Fitting a minibinder to the charged pocket of an isomerase

A pocket that mixes acidic and basic side chains with hydrophobic patches and glycine-rich loops poses a chemical problem: a binder must cover the nonpolar surface while paying for every charge it takes out of water. The pocket here belongs to 1-(5-phosphoribosyl)-5-[(5-phosphoribosylamino)methylideneamino] imidazole-4-carboxamide isomerase, a histidine biosynthesis enzyme from Nitrosomonas europaea. All structures and binding effects below are computational predictions, with no experimental measurement behind them.

Target sequence: MLIIPAIDLKDGHCVRLKQGIMENATVFSENPETVALHWLDNGARQLHLVDLNGAFAGKPKNGEAIRAIVEAVDGRIPIQLGGGIRDLETIEYYLDNGITYVIIGTAAVKVPGFLHDACYAFPGQIMVGLDAKSGKVAVDGWSKVTGHDVIDLAKKFQDYGVEAIIHTDIGRDGMLSGLNIEATVELAQALTIPVIASGGVTNLDDIRKLCEVQSEGITGVITGRAIYQGSLDFKEAQALADQLDAATI

Starting binder, 63 residues: MKYFTEEQFEDLVMVAAYIFRRDGASPEELREFFKKNGLFMEGVEFEDLDEEYFEEFYRALDI

Co-folded model of the target and the binder:
Amino acid sequence: MLIIPAIDLKDGHCVRLKQGIMENATVFSENPETVALHWLDNGARQLHLVDLNGAFAGKPKNGEAIRAIVEAVDGRIPIQLGGGIRDLETIEYYLDNGITYVIIGTAAVKVPGFLHDACYAFPGQIMVGLDAKSGKVAVDGWSKVTGHDVIDLAKKFQDYGVEAIIHTDIGRDGMLSGLNIEATVELAQALTIPVIASGGVTNLDDIRKLCEVQSEGITGVITGRAIYQGSLDFKEAQALADQLDAATI
Amino acid sequence: MKYFTEEQFEDLVMVAAYIFRRDGASPEELREFFKKNGLFMEGVEFEDLDEEYFEEFYRALDI
Repeated sequence: MLIIPAIDLKDGHCVRLKQGIMENATVFSENPETVALHWLDNGARQLHLVDLNGAFAGKPKNGEAIRAIVEAVDGRIPIQLGGGIRDLETIEYYLDNGITYVIIGTAAVKVPGFLHDACYAFPGQIMVGLDAKSGKVAVDGWSKVTGHDVIDLAKKFQDYGVEAIIHTDIGRDGMLSGLNIEATVELAQALTIPVIASGGVTNLDDIRKLCEVQSEGITGVITGRAIYQGSLDFKEAQALADQLDAATI
Repeated sequence: MKYFTEEQFEDLVMVAAYIFRRDGASPEELREFFKKNGLFMEGVEFEDLDEEYFEEFYRALDI
């Protein structure tokens, strides 16, 4: 099981929400190359980047931050990036700047033909993020649950040549902690491409549960808030995952 | 309690909405986070920042 740390970019900086002291809750900003090098030094084997300016349909302001991360990593690990990806020119820009995989979110569902064209133009470099609720694809920030079965759509995307599906299962019983492992396994069993779990990872027990089902086709998990707040230790998580992988031989 | 300008508050909501949505939280849970931590917009009653206000940030977010 690959543990993939998230790096969230806004206005040229790595950002996260600092919480825990009522009068001190703020946006916390960090130098992008410092954050990337921190995860690399901790043994990260892949990085997940999000362009929040692009994700909110804002002007691109993270080009320098992305280049700084790519230069700091220096080709040692793959970098995946998402946030507001809506056209082939944007995909080409990121790939030319050293991003390994580009992640298409909402546009994969809402823009006819875009994902197919992206996979044709950039084979081996396209991933898709799918948000699901009760086995149906959700869009518009989960305010709209479509009639699309998530498994049926993911199979279609697999046929286009998508490299992996990033799966987020939404709001089961209003729980903020823990993954919907059953739903993620069900998706992985229907596919031959990797599934990467996203959202709901809070502790080492969640990592252990994912590792128990890795053989079903769940190859990685994206984690952010938990590793920055310290409820999950990245080194311990990756060491456990590696130990459990070795035990299956 | 902390009072933000409209621009500062919107920036804070953008980052928080992304994090909460990634973690599978609802817009109402995001709203309750702001209330519980005393995060307010200058010149706006918190009651006027309802679940729909926070949900709009979820809808705008394309990831």

The binder lays its first helix across the site, where its Arg21, Arg22 and Asp23 pair with target Asp131, Asp8 and Arg225, respectively. Its third helix and tail meet target Phe56 and nearby loops. Each mutant is built on the running best and compared with it.

The first mutant combines D11S and R21K in the first helix with F33Y in the second, and predicted binding is essentially unchanged. Binder Ser11 replaces a salt bridge to target Lys10 with a hydrogen bond, but also removes a negative charge near the target's own Asp11. Binder Lys21 still pairs with target Asp131, and binder Tyr33 still touches target Leu17. Keeping these partners may explain the tie. The starting design remains the running best.

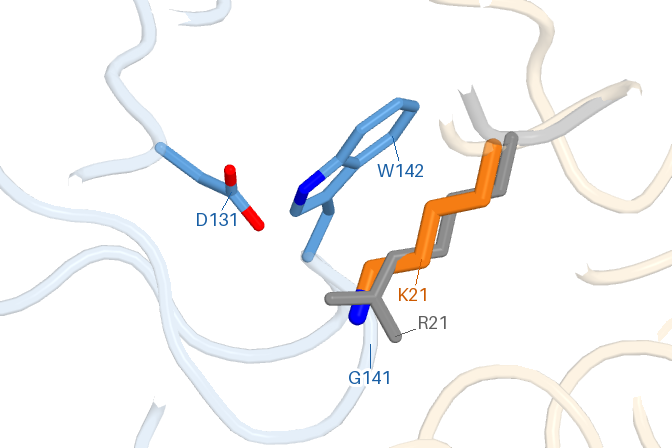
R21K beside target Asp131, Gly141 and Trp142, with the old side chain gray, the new one orange and target residues blue. The close-ups each come from a single predicted structure, whose polar contacts are dashed; the text follows the consensus of the predictions, so the two can differ.

Y18A in the first helix, together with F57W in the third, is favored by the calculation. Binder Tyr18 hydrogen-bonded to target Asp8 and lay against Val50 and Leu52; alanine keeps only Leu52. Binder Trp57 offers a larger ring to the same partner, target Phe56. Binder Met14 now reaches target Leu52 too, so the helix may settle better without the tyrosine, though neither substitution is tested alone. Both are carried forward.

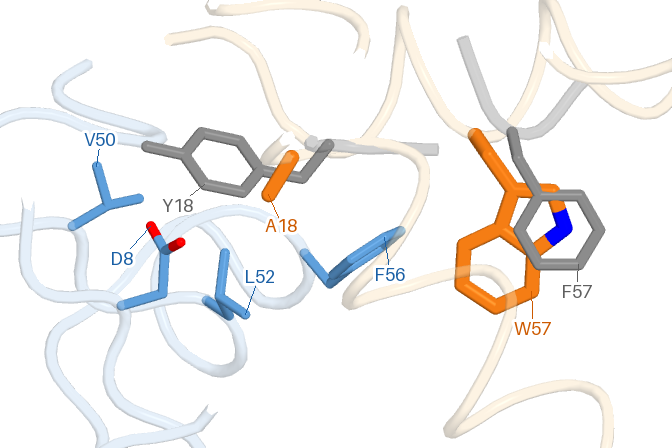
Y18A and F57W with target Asp8, Val50, Leu52 and Phe56.

With A18K, E55T and Y58L, predicted binding is sharply reduced, and the binder cannot be placed reliably. Lysine puts a long, charged chain where alanine touched target Leu52. In the third helix, the other substitutions replace residues that rested on target Ser143, Gly141 and Trp142. Burying a charge or losing the aromatic ring could each be costly, and the mutant is dropped.

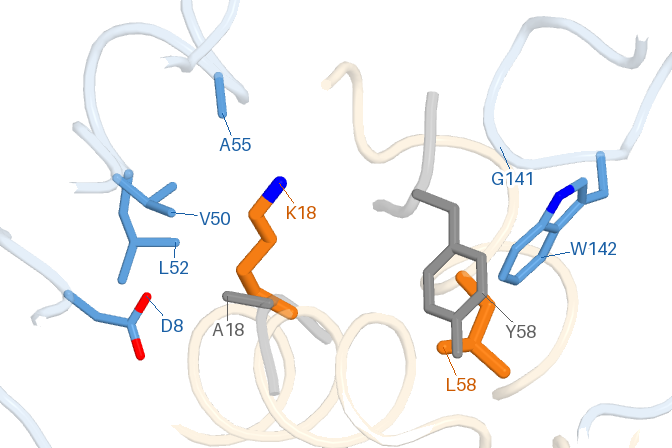
A18K and Y58L with target Asp8, Leu52, Gly141 and Trp142.

F20T and G24S, in the first helix and the following loop, are predicted to be strongly deleterious. Threonine loses the contact that binder Phe20 made with target Arg225. Binder Ser24, like the glycine, only grazes target Trp142, Thr168 and Gly199. The binder shifts, and its Arg22 loses contact with target Ser198 and Ile222. The lost ring or a less accommodating loop may be responsible; neither change is kept.

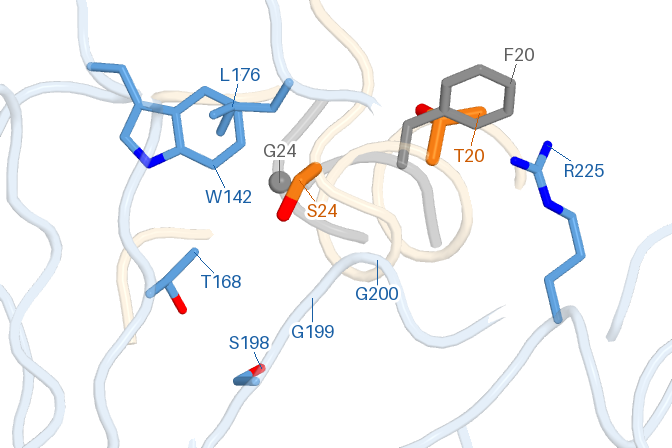
G24S and F20T with target Trp142, Thr168, Gly199 and Arg225.

D23E, in the first helix, is predicted to be neutral. The longer acid stays against target Arg225 and reaches Met175 and the Gly200 backbone, while binder Arg22 loses a backbone hydrogen bond to target Gly199. Gains and losses apparently cancel, and aspartate stays.

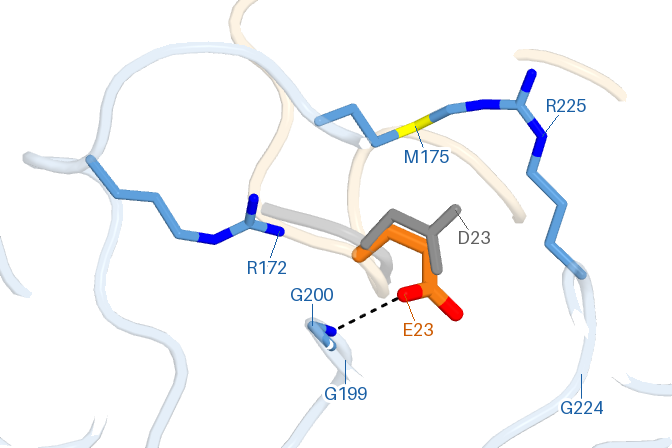
D23E with target Met175, Gly200 and Arg225.

Predicted binding is also little changed by L12N, earlier in that helix. Leucine touched target Ala25, whereas asparagine lies against target Val27 and hydrogen-bonds to its backbone. This position seems to accept either chemistry, and the running best stands.

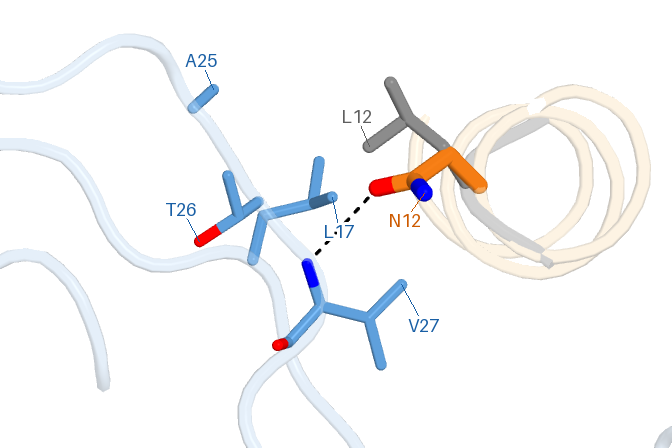
L12N with target Ala25, Thr26 and Val27.

The mutant carrying R22Y, N37K and I63Q is predicted to bind more weakly. Binder Tyr22 still touches target Ala6 and Ile222, but offers Asp8 only a hydrogen bond in place of a salt bridge. Binder Lys37, in the second helix, gains a hydrogen bond to the target Met22 backbone, and the terminal Gln63 bonds to target Gly84 and Arg86. These additions plausibly fail to repay the lost charge pairing. All are discarded.

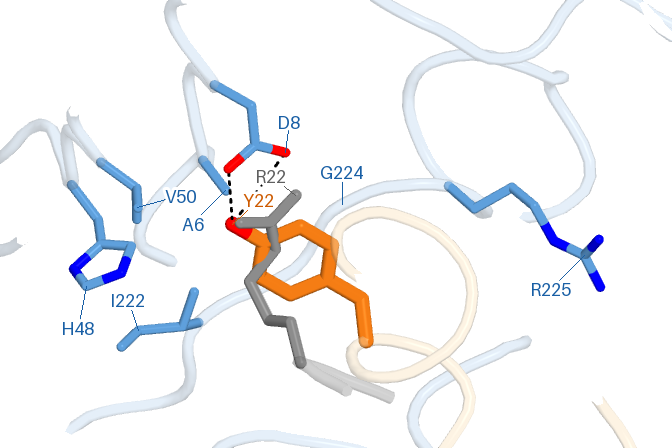
R22Y with target Ala6, Asp8, Ile222 and Gly224.

R22K, E55A and I63V together make no clear difference to predicted binding. Binder Lys22 preserves the salt bridge to target Asp8, though it no longer touches Ile222. Binder Ala55 only skims target Ser143, while binder Val63 finds target Val50, Gly82 and Gly83. Set beside the tyrosine mutant, this suggests that charge matters at binder position 22. The running best is retained.

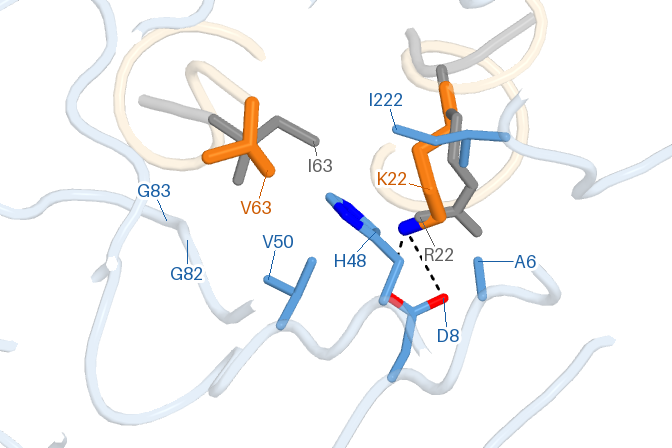
R22K and I63V with target Asp8, Val50, Gly82 and Ile222.

A60P, just past the third helix, is predicted to boost binding. Proline rests on target Phe56 as alanine did, and new contacts appear between binder Asp62 and target Gly105, and between binder Asn37 and target Gln19. Proline restricts the backbone, so it may hold the tail in a useful shape. This isolated substitution joins the running best.

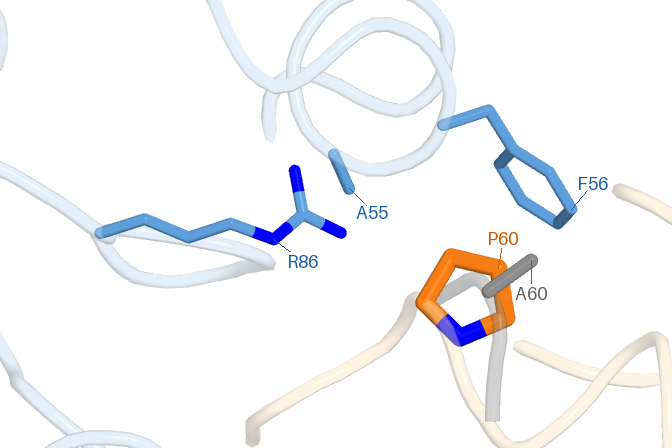
A60P with target Ala55, Phe56 and Arg86.

The combination of D23E, A25R and R59E is disfavored by the calculation. Binder Glu23 keeps the salt bridge to target Arg225, but binder Arg25, in the loop after the first helix, brings a like charge near that residue. In the third helix, binder Arg59 hydrogen-bonded to target Ser143 and the Asp140 backbone; glutamate loses those bonds and sits near the acidic Asp140. Uncompensated repulsion is a reasonable explanation, and the mutant is set aside.

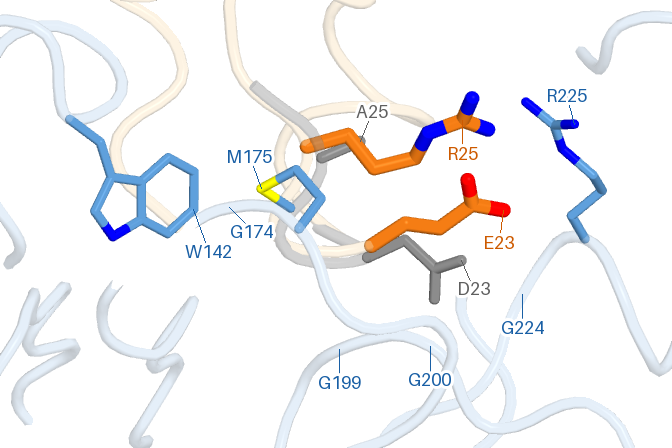
D23E and A25R with target Trp142, Met175 and Arg225.

F4M, D11K and I63V are predicted to diminish binding greatly, leaving no dependable model of the complex. Binder Phe4, in the first strand, hardly met the target, and Val63 was tolerated in an earlier mutant. Suspicion therefore falls on binder Lys11, which turns a salt bridge with target Lys10 into a likely repulsion, although an effect on the binder's fold is also possible. None is kept.

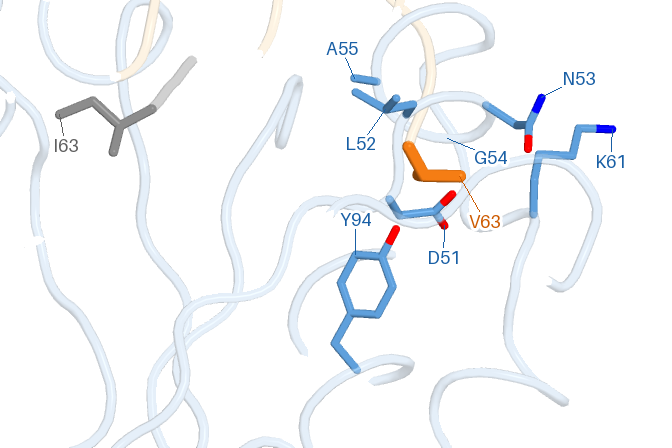
I63V laid onto the earlier design's pose, with target Asp51, Leu52, Asn53 and Ala55.

On its own, D11H is predicted to be neutral. Histidine hydrogen-bonds to target Lys10, touches Val27 and removes the like-charge pairing with target Asp11. As with serine, an uncharged polar group seems sufficient. Aspartate remains in the running best.

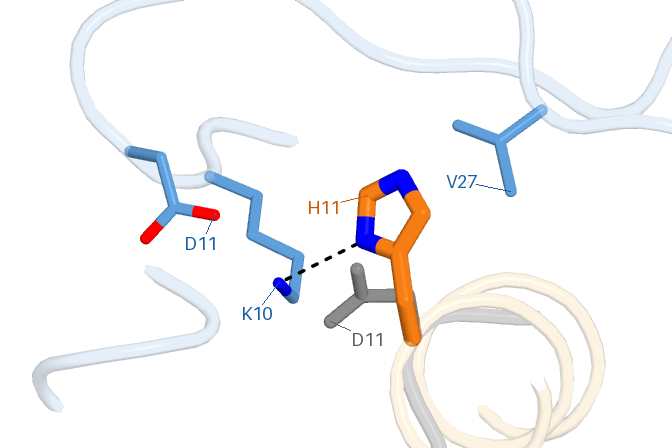
D11H with target Lys10, Asp11 and Val27.

With I19E, A25R and R59E, predicted binding is improved. In the first helix, binder Glu19 keeps isoleucine's contacts with target Leu17 and Arg225, adding a hydrogen bond to the Leu17 backbone and a salt bridge to Arg225, despite lying near target Asp8. Binder Arg25 and Glu59 again face like charges, but Glu59 now also pairs with target Arg86. Because A25R and R59E were disfavored alongside D23E, the comparison points toward Glu19, without showing how it would fare alone. All three are carried forward.

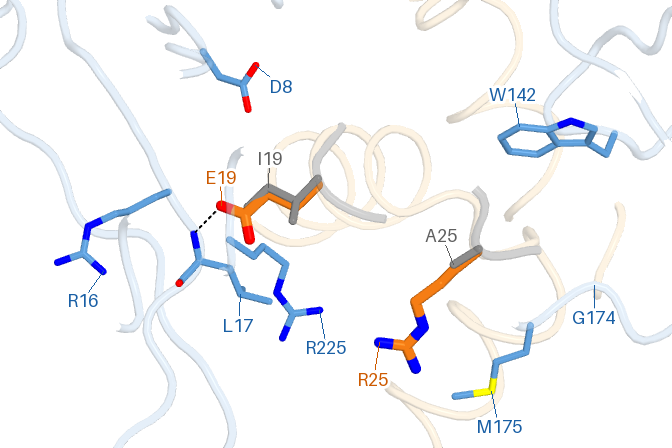
I19E and A25R with target Asp8, Arg16, Leu17 and Arg225.

The loop mutant with G24H and R25M is predicted to bind much more weakly, and it finds no convincing placement. Methionine should relieve the repulsion from target Arg225, but histidine adds bulk where glycine sat close to target Trp142, Thr168, Ile170 and Gly199. Together with the serine mutant, this hints that the loop needs glycine, though each had a companion substitution. The running best is unchanged.

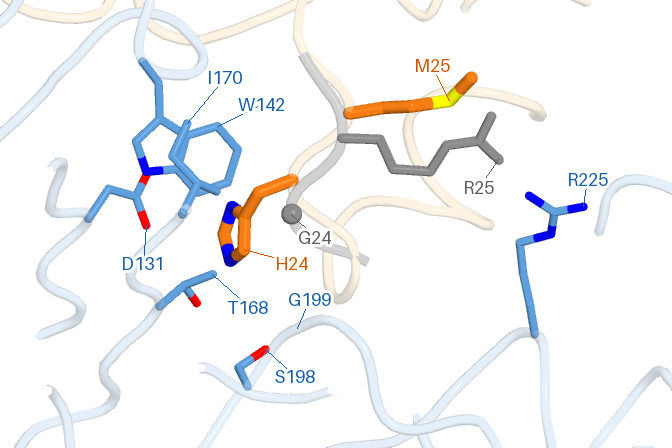
G24H and R25M laid onto the earlier design's pose, with target Trp142, Thr168, Gly199 and Arg225.

P27L in the second helix and W57I in the third are strongly disfavored by the calculation. Proline sat against target Gly141, which leucine barely reaches. Isoleucine still touches target Phe56, but without an aromatic ring. Binder Glu55 also moves near target Asp140, and binder Ala18 leaves target Leu52. These contacts do not fully explain so large a drop, and both substitutions are rejected.

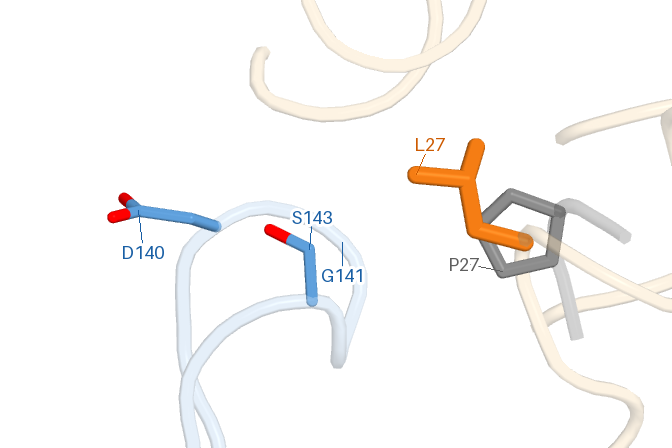
P27L with target Asp140, Gly141 and Ser143.

The best design overall carries Y18A, I19E, A25R, F57W, R59E and A60P. It is predicted to bind much more tightly than the starting design, with a confidently modelled interface.

Final binder: MKYFTEEQFEDLVMVAAAEFRRDGRSPEELREFFKKNGLFMEGVEFEDLDEEYFEEWYEPLDI

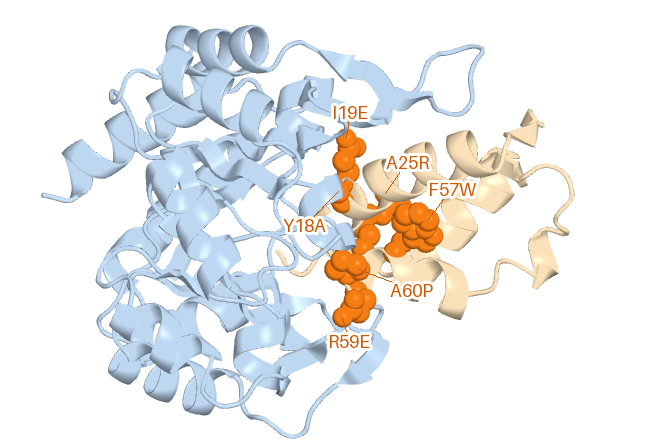
The whole final complex, with the target pale blue, the binder pale orange and side chains that differ from the start as orange spheres.

For this target, the predictions favor a first helix with matched charges: basic residues at binder positions 21 and 22 for target Asp131 and Asp8, and acids at 19 and 23 for target Arg225. Binder position 11 accepts an acid or an uncharged polar group beside target Lys10. The favored nonpolar surface has a small residue at binder position 18 against target Leu52, with an aromatic at 57 and proline at 60 against target Phe56. Proline at 60 is the only gain traced to a single substitution.

The cautions all come from combined substitutions and are less certain. The predictions argue against lysine at binder positions 11 and 18, removing the charge at 22, and replacing binder Phe20, Gly24, Pro27 or Tyr58. Like charges near target Arg225 or Asp140 appear acceptable only when new salt bridges compensate for them.